# Side-chain variants of a minibinder against a TetR/AcrR family regulator

The site on this TetR/AcrR family transcriptional regulator from Pseudomonadota poses a mixed chemical problem. Its helices and loops present basic and acidic side chains among small polar and nonpolar ones, so a binder must cover surface while compensating polar groups for the water they lose.

Target sequence: MSTASPARVSSTAPAGSGRRRSQEATDLARAAALTLAYDLGPERVTMEAIASHSGVAKTTLYRRWNSAAAVIMDAFLSELTPRIAYRAGENVRQTLILALQDLSHALDDSRRRLLRHMIAAAQSSPSLEQAFWERWIEPRRKAGIAALEQFGAHAETGGRILDLLYGAFYYRMLIPYAPITDTWIEQIVDQVL

The binder is a 92-residue minibinder that meets the site with two helices.

Starting sequence: SAAAEAQREQDLRQVREYQKDIAEVQRLIVALNRWKAERIRKYARSGGSEEARREFEENMQEFREDMAEAKELVEIIGNNLANHLEEMARRQ

Here is the predicted structure of the unmutated complex.
Amino acid sequence: MSTASPARVSSTAPAGSGRRRSQEATDLARAAALTLAYDLGPERVTMEAIASHSGVAKTTLYRRWNSAAAVIMDAFLSELTPRIAYRAGENVRQTLILALQDLSHALDDSRRRLLRHMIAAAQSSPSLEQAFWERWIEPRRKAGIAALEQFGAHAETGGRILDLLYGAFYYRMLIPYAPITDTWIEQIVDQVL
Amino acid sequence: SAAAEAQREQDLRQVREYQKDIAEVQRLIVALNRWKAERIRKYARSGGSEEARREFEENMQEFREDMAEAKELVEIIGNNLANHLEEMARRQ
């Protein structure tokens, strides 16, 4: 008879502080979720597959995310957020161009397909919709408004400018009837300003 | 429609995953109770040496922690399943 409890026989995590082990587990789960989503397609990723690939126990996964889709969304957003932070340009025009071009460059074909899938999933899941808003849309909108306020724009005017620009961006991203190019981004920014 | 059927299949796949994971944790709970009983019998046969008592106390602590975690997990997944079923019903 094993001297370790049944719950601990299959553990792969070494002993450590709860906080350090917690962050390490989060990073491992995120990496596994993205790898599996790109390899298998996001709809075929399960919590079991994430646990198996990452070595993170299902207990830990379910404590933090309610589904594999939630892990995938968290991982995707966590990977992209630092790459698309607003950078101050010389003026409003350059700041907006840099922001949209950085986003376009961060979204290669594979990432665009995954983003489209996640947006579709969010339409059917209030928890995914809330996570997408809280982690992706709202923070970027706030940062964009703040960036424009540095050049004297009122928050309401800045918000409308961002709605128009990101509306056009997401239209092509969701329905790719034409490419999102650096030149086209410059053109829509000039049209709005 | 094909889009409605695809959504229904994805929804059912998620239901089956939650059900499978709940069943797995329920089996773990049964195994934990059996393991506890085995550790109690081992200690009873040991005559109560200091070494045996320390091992037993460690086993009982592991049992309490693992059982609490397993029960929490059943509750979490059960709530996830319930919420998902409600979302599916609203889409009908």

All structures and effects on binding come from a prediction model and are, presumably, reasonable guesses rather than measurements. Each candidate is made from and compared with the template, the best design so far.

## 1. D66A

D66A, in binder helix 2, leaves the modelled likelihood of binding about the same and is not kept. The aspartate forms a salt bridge with target R8, hydrogen-bonds to S5 and lies against A7 and R8. Alanine instead touches target P6 and V9, and the pose shifts, rearranging the contacts of binder L28, A31 and L32. The new packing may offset the lost polar bonds.

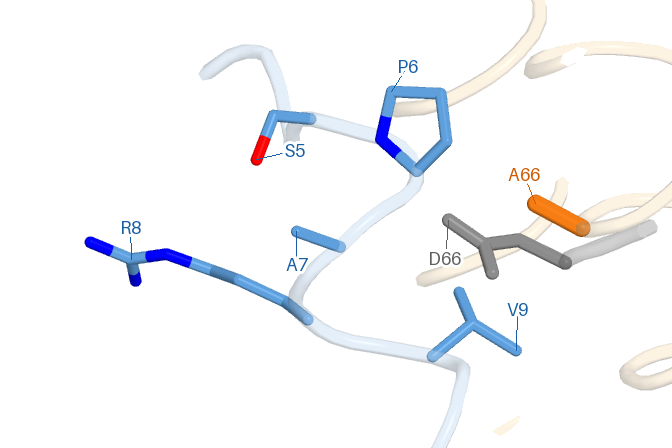
D66A beside target residues S5 to V9, with the old side chain gray, the new one orange and the target's residues blue. Each close-up shows one of several predicted models, with close polar atoms joined by dashes; the text counts only contacts that most of the models share.

## 2. Y18Q

With Y18Q in helix 1, the candidate is far less likely to bind, by the model, and is set aside. The tyrosine rests against target Y62 and hydrogen-bonds to the N66 backbone. With glutamine, the binder cannot be placed reliably, which suggests that the ring and its hydroxyl anchor the interface.

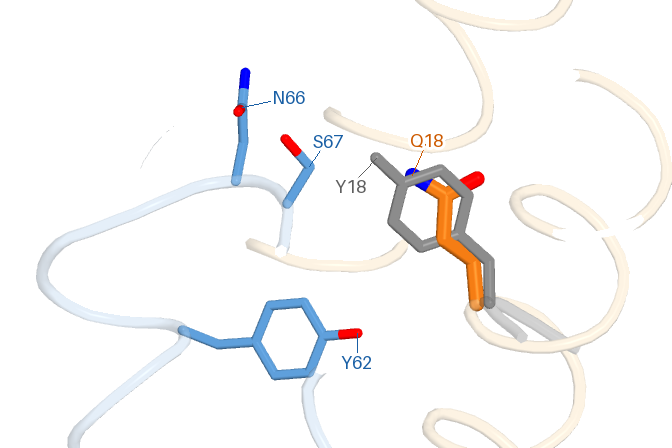
Y18Q with target Y62, N66 and S67.

## 3. D21Y

The model rates D21Y, in helix 1, much less likely to bind, so the template stands. Tyrosine still lies against target K58 and Y62 and adds a hydrogen bond to the T59 backbone, but it gives up the aspartate's salt bridge to K58 and hydrogen bond to Y62. Binder L73 and I76 also lose contact with Y62. Both lost charge and added bulk plausibly contribute.

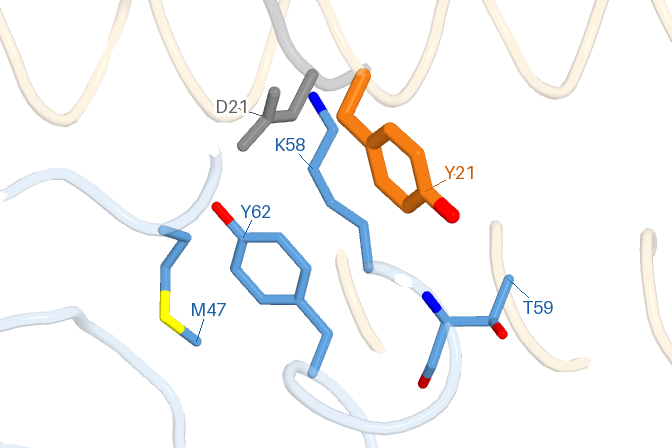
D21Y among target M47, K58, T59 and Y62.

## 4. K20R

K20R, in helix 1, makes binding more likely by the model and enters the template. The lysine pairs with target E48 but also sits near the positive K58, whereas arginine makes no persistent target contact. Relief from that repulsion may outweigh the lost salt bridge.

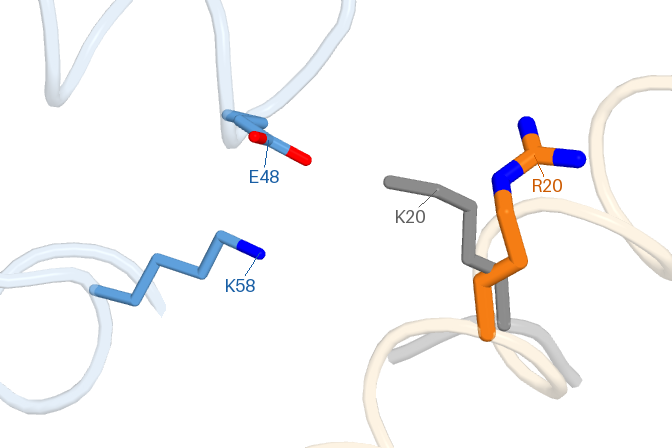
K20R with target E48 and K58.

## 5. Q14N

The helix 1 mutation Q14N leaves the candidate far less likely to bind in the prediction and is dropped. Glutamine only grazes target S67, yet shortening it by one methylene leaves the model unsure where the binder sits. So slight a contact does not explain the loss.

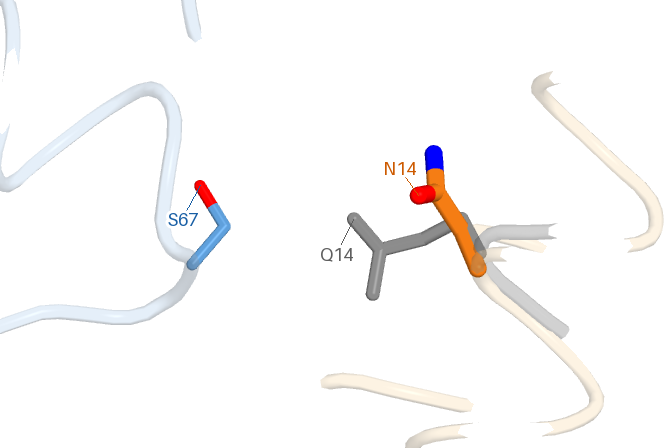
Q14N with target S67.

## 6. L73I

Predicted binding is about as likely with L73I, in helix 2, and the template keeps leucine. Isoleucine, branched nearer the backbone, stays against target T59 but exchanges Y62 for R63. Binder I76 also loses Y62, while binder E17 gains packing against target M47. These gains and losses appear to cancel.

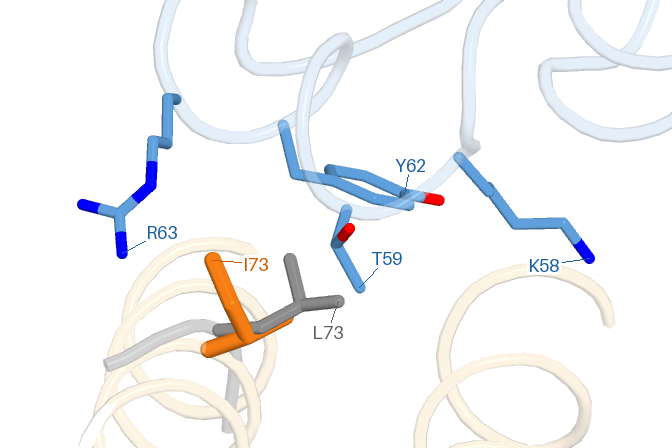
L73I near target K58, T59, Y62 and R63.

## 7. E87Y

By the model, E87Y, late in helix 2, makes the design less likely to bind, and it is not retained. Glutamate touches target P126, and tyrosine extends this packing to S124. However, binder R91 loses its hydrogen bond to the S124 backbone, which may cost more than the ring contributes.

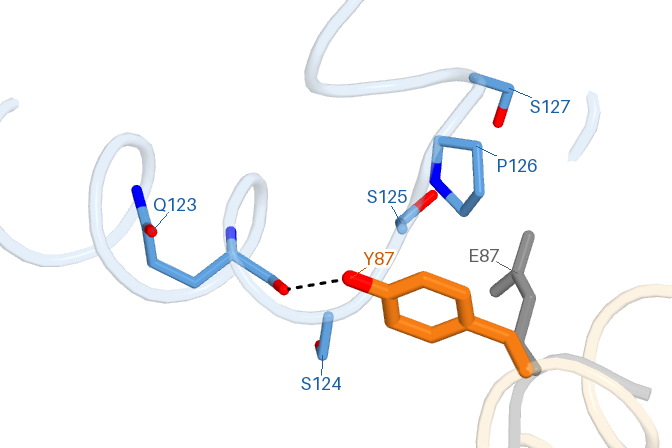
E87Y alongside target residues Q123 to S127.

## 8. N80Y

N80Y, in helix 2, has little effect on the computed chance of binding, so asparagine stays. Tyrosine moves the hydrogen bond from the backbone of target N66 to that of Y62 and spreads the packing from N66 onto Y62 and W65. Binder E17 also gains packing against target M47. The wider contact brings no evident advantage.

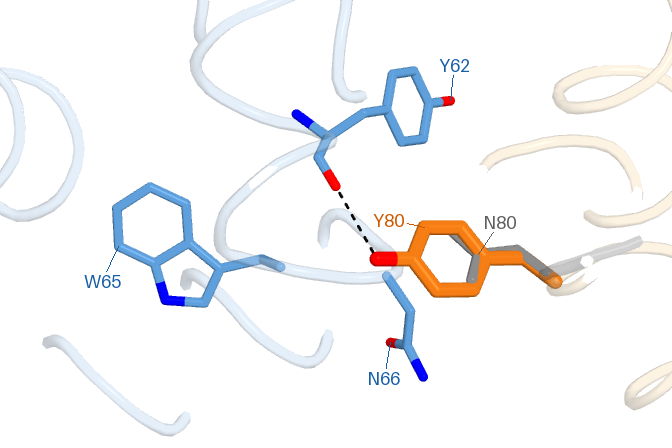
N80Y with target Y62, W65 and N66.

## 9. S1N

The model is indifferent to S1N, in the loop at the binder's N-terminus, and the template is unchanged. Neither residue holds a lasting contact with the target, which fits the neutral result.

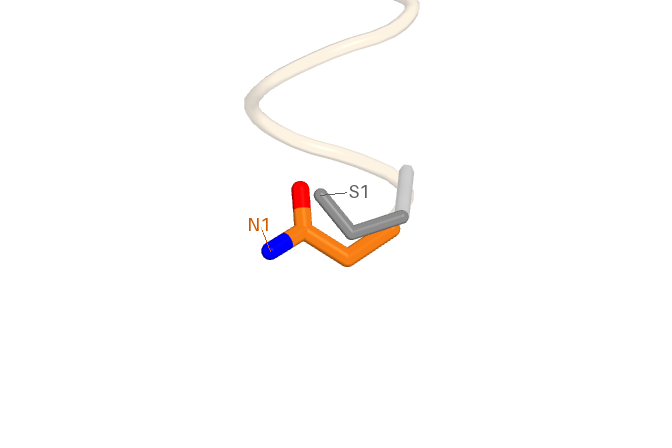
S1N, with no target residue near enough to draw.

## 10. L73M

The candidate carrying L73M in helix 2 is more likely to bind, according to the model, and becomes the template. Methionine preserves leucine's contacts with target T59 and Y62 and also reaches R63. Its longer, flexible chain may help by adding R63 without the loss of Y62 seen with isoleucine.

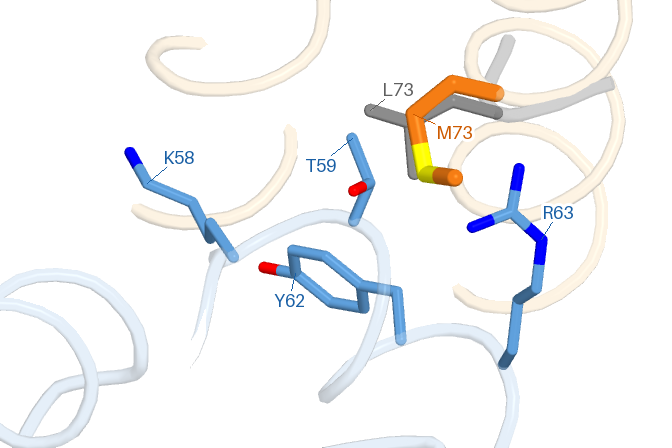
L73M near target K58, T59, Y62 and R63.

## 11. V25F

V25F, in helix 1, raises the predicted likelihood of binding and is carried forward. Valine has no stable target contact, while phenylalanine reaches target T59. Binder E69 also gains packing against T59, although M73 loses its contact with target Y62. The ring probably fills space that valine leaves open.

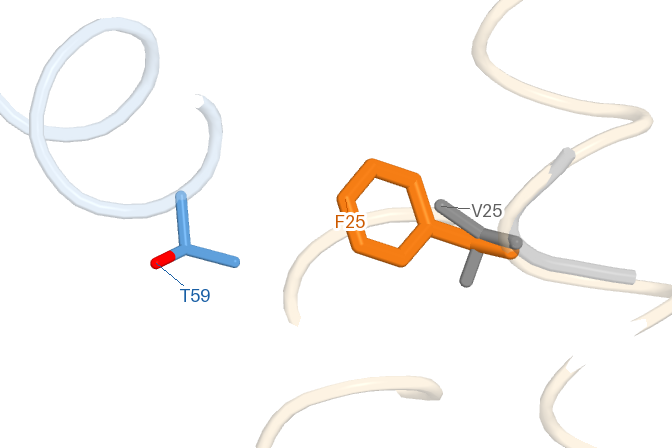
V25F with target T59.

## 12. I77V

With I77V in helix 2, the model finds binding about equally likely, and isoleucine remains. Both side chains lie against target Y62, so the extra carbon seems dispensable.

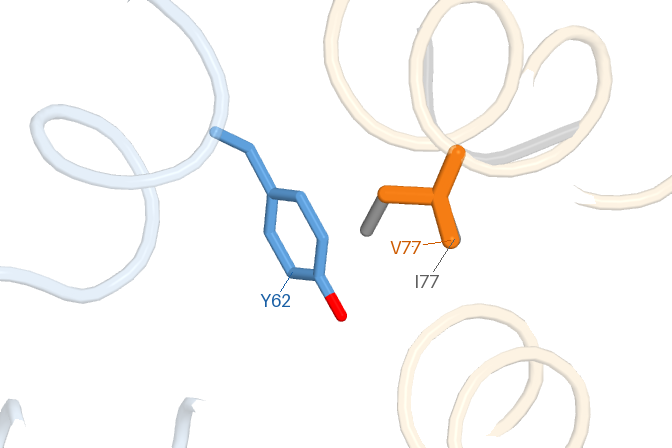
I77V with target Y62.

## 13. E62Q

The helix 2 mutation E62Q scarcely alters the modelled chance of binding and is not adopted. Glutamine maintains the contact with target R8 and adds S5, while binder Q10 loses touch with target E43. The glutamate forms no salt bridge with R8, which may be why its charge is expendable.

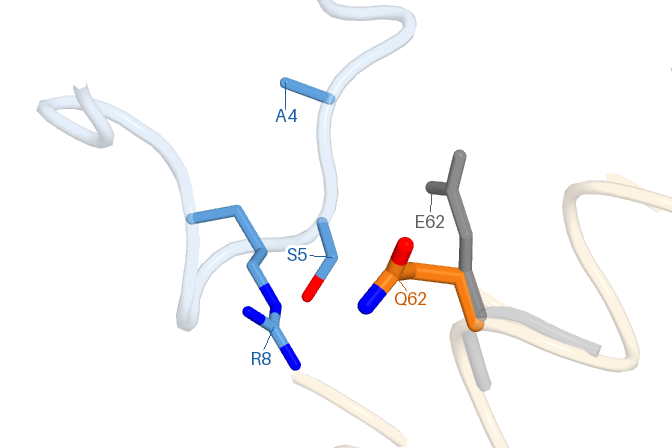
E62Q beside target A4, S5 and R8.

## 14. K42Y

K42Y, in helix 1, makes the design neither clearly more nor less likely to bind in the model, and the template stands. Lysine has no regular target contact, and tyrosine only brushes target M1, apparently too lightly to matter.

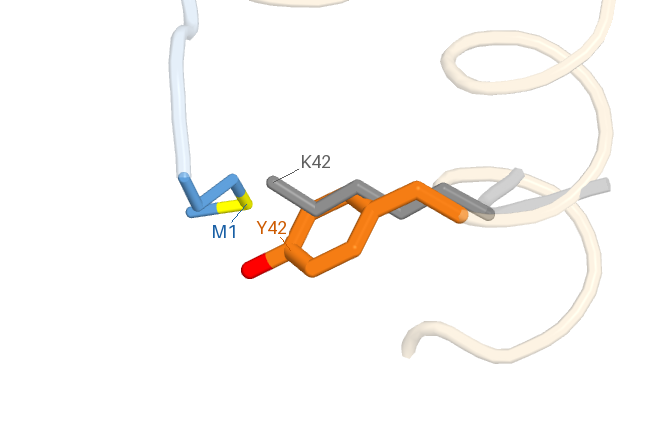
K42Y with target M1.

## 15. K42E

Reversing the same position's charge with K42E also leaves predicted binding about as likely, so lysine stays. Glutamate likewise finds no steady partner on the target, suggesting that this position is peripheral.

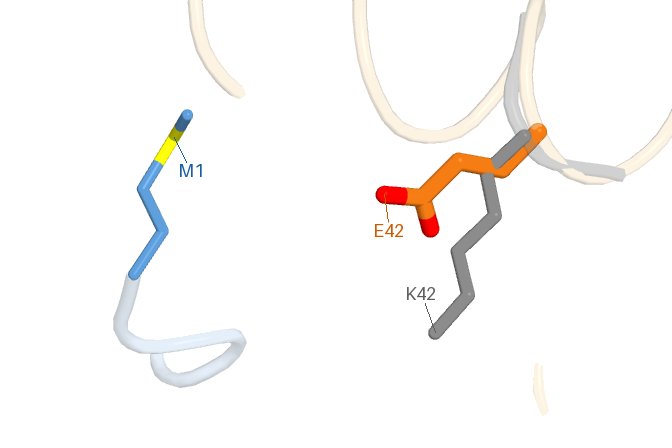
K42E with target M1.

## 16. L32M

The model puts L32M, in helix 1, roughly level with the template, and the mutation is not kept. Leucine and methionine both rest against target P6, which seems to accept either nonpolar chain.

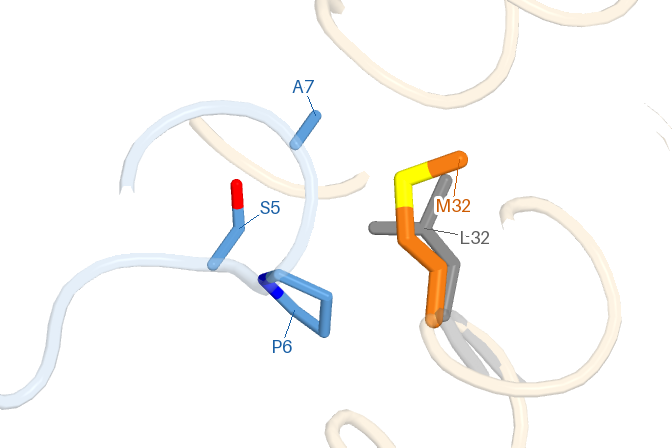
L32M beside target S5, P6 and A7.

## The resulting design

The best design combines K20R, L73M and V25F. By the model, it is far more likely to bind than the starting design, and its interface is predicted with confidence.

Final sequence: SAAAEAQREQDLRQVREYQRDIAEFQRLIVALNRWKAERIRKYARSGGSEEARREFEENMQEFREDMAEAKEMVEIIGNNLANHLEEMARRQ

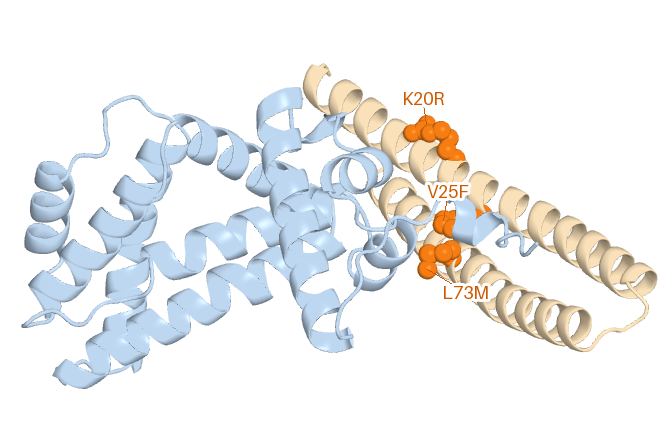
The whole final complex, with the target pale blue, the binder pale orange and the side chains that differ from the start as orange spheres.

## What the predictions favor

The predictions favor an interface centred on target K58, T59, Y62 and R63. Binder position 18 suits a tyrosine that can both pack and hydrogen-bond, and position 21 a small acid that engages target K58 and Y62. Nearby, larger nonpolar side chains are preferred, with phenylalanine at 25 and methionine at 73 covering target T59. Arginine is favored over lysine at 20, possibly because it keeps its charge away from target K58.

Around this core, binder acids pair with target bases: E24 with K58, E69 and E72 with R63, and E65 and D66 with R8. Binder L28, A31, L32 and W35 cover target P6. Of these positions, only 32 and 66 are varied, and both tolerate the change, as do 1, 42, 62, 77 and 80.

The predictions argue against glutamine at binder position 18, tyrosine at 21 and shortening Q14 to asparagine. They also disfavor, less strongly, tyrosine at 87, where added packing comes with the loss of a neighbouring hydrogen bond.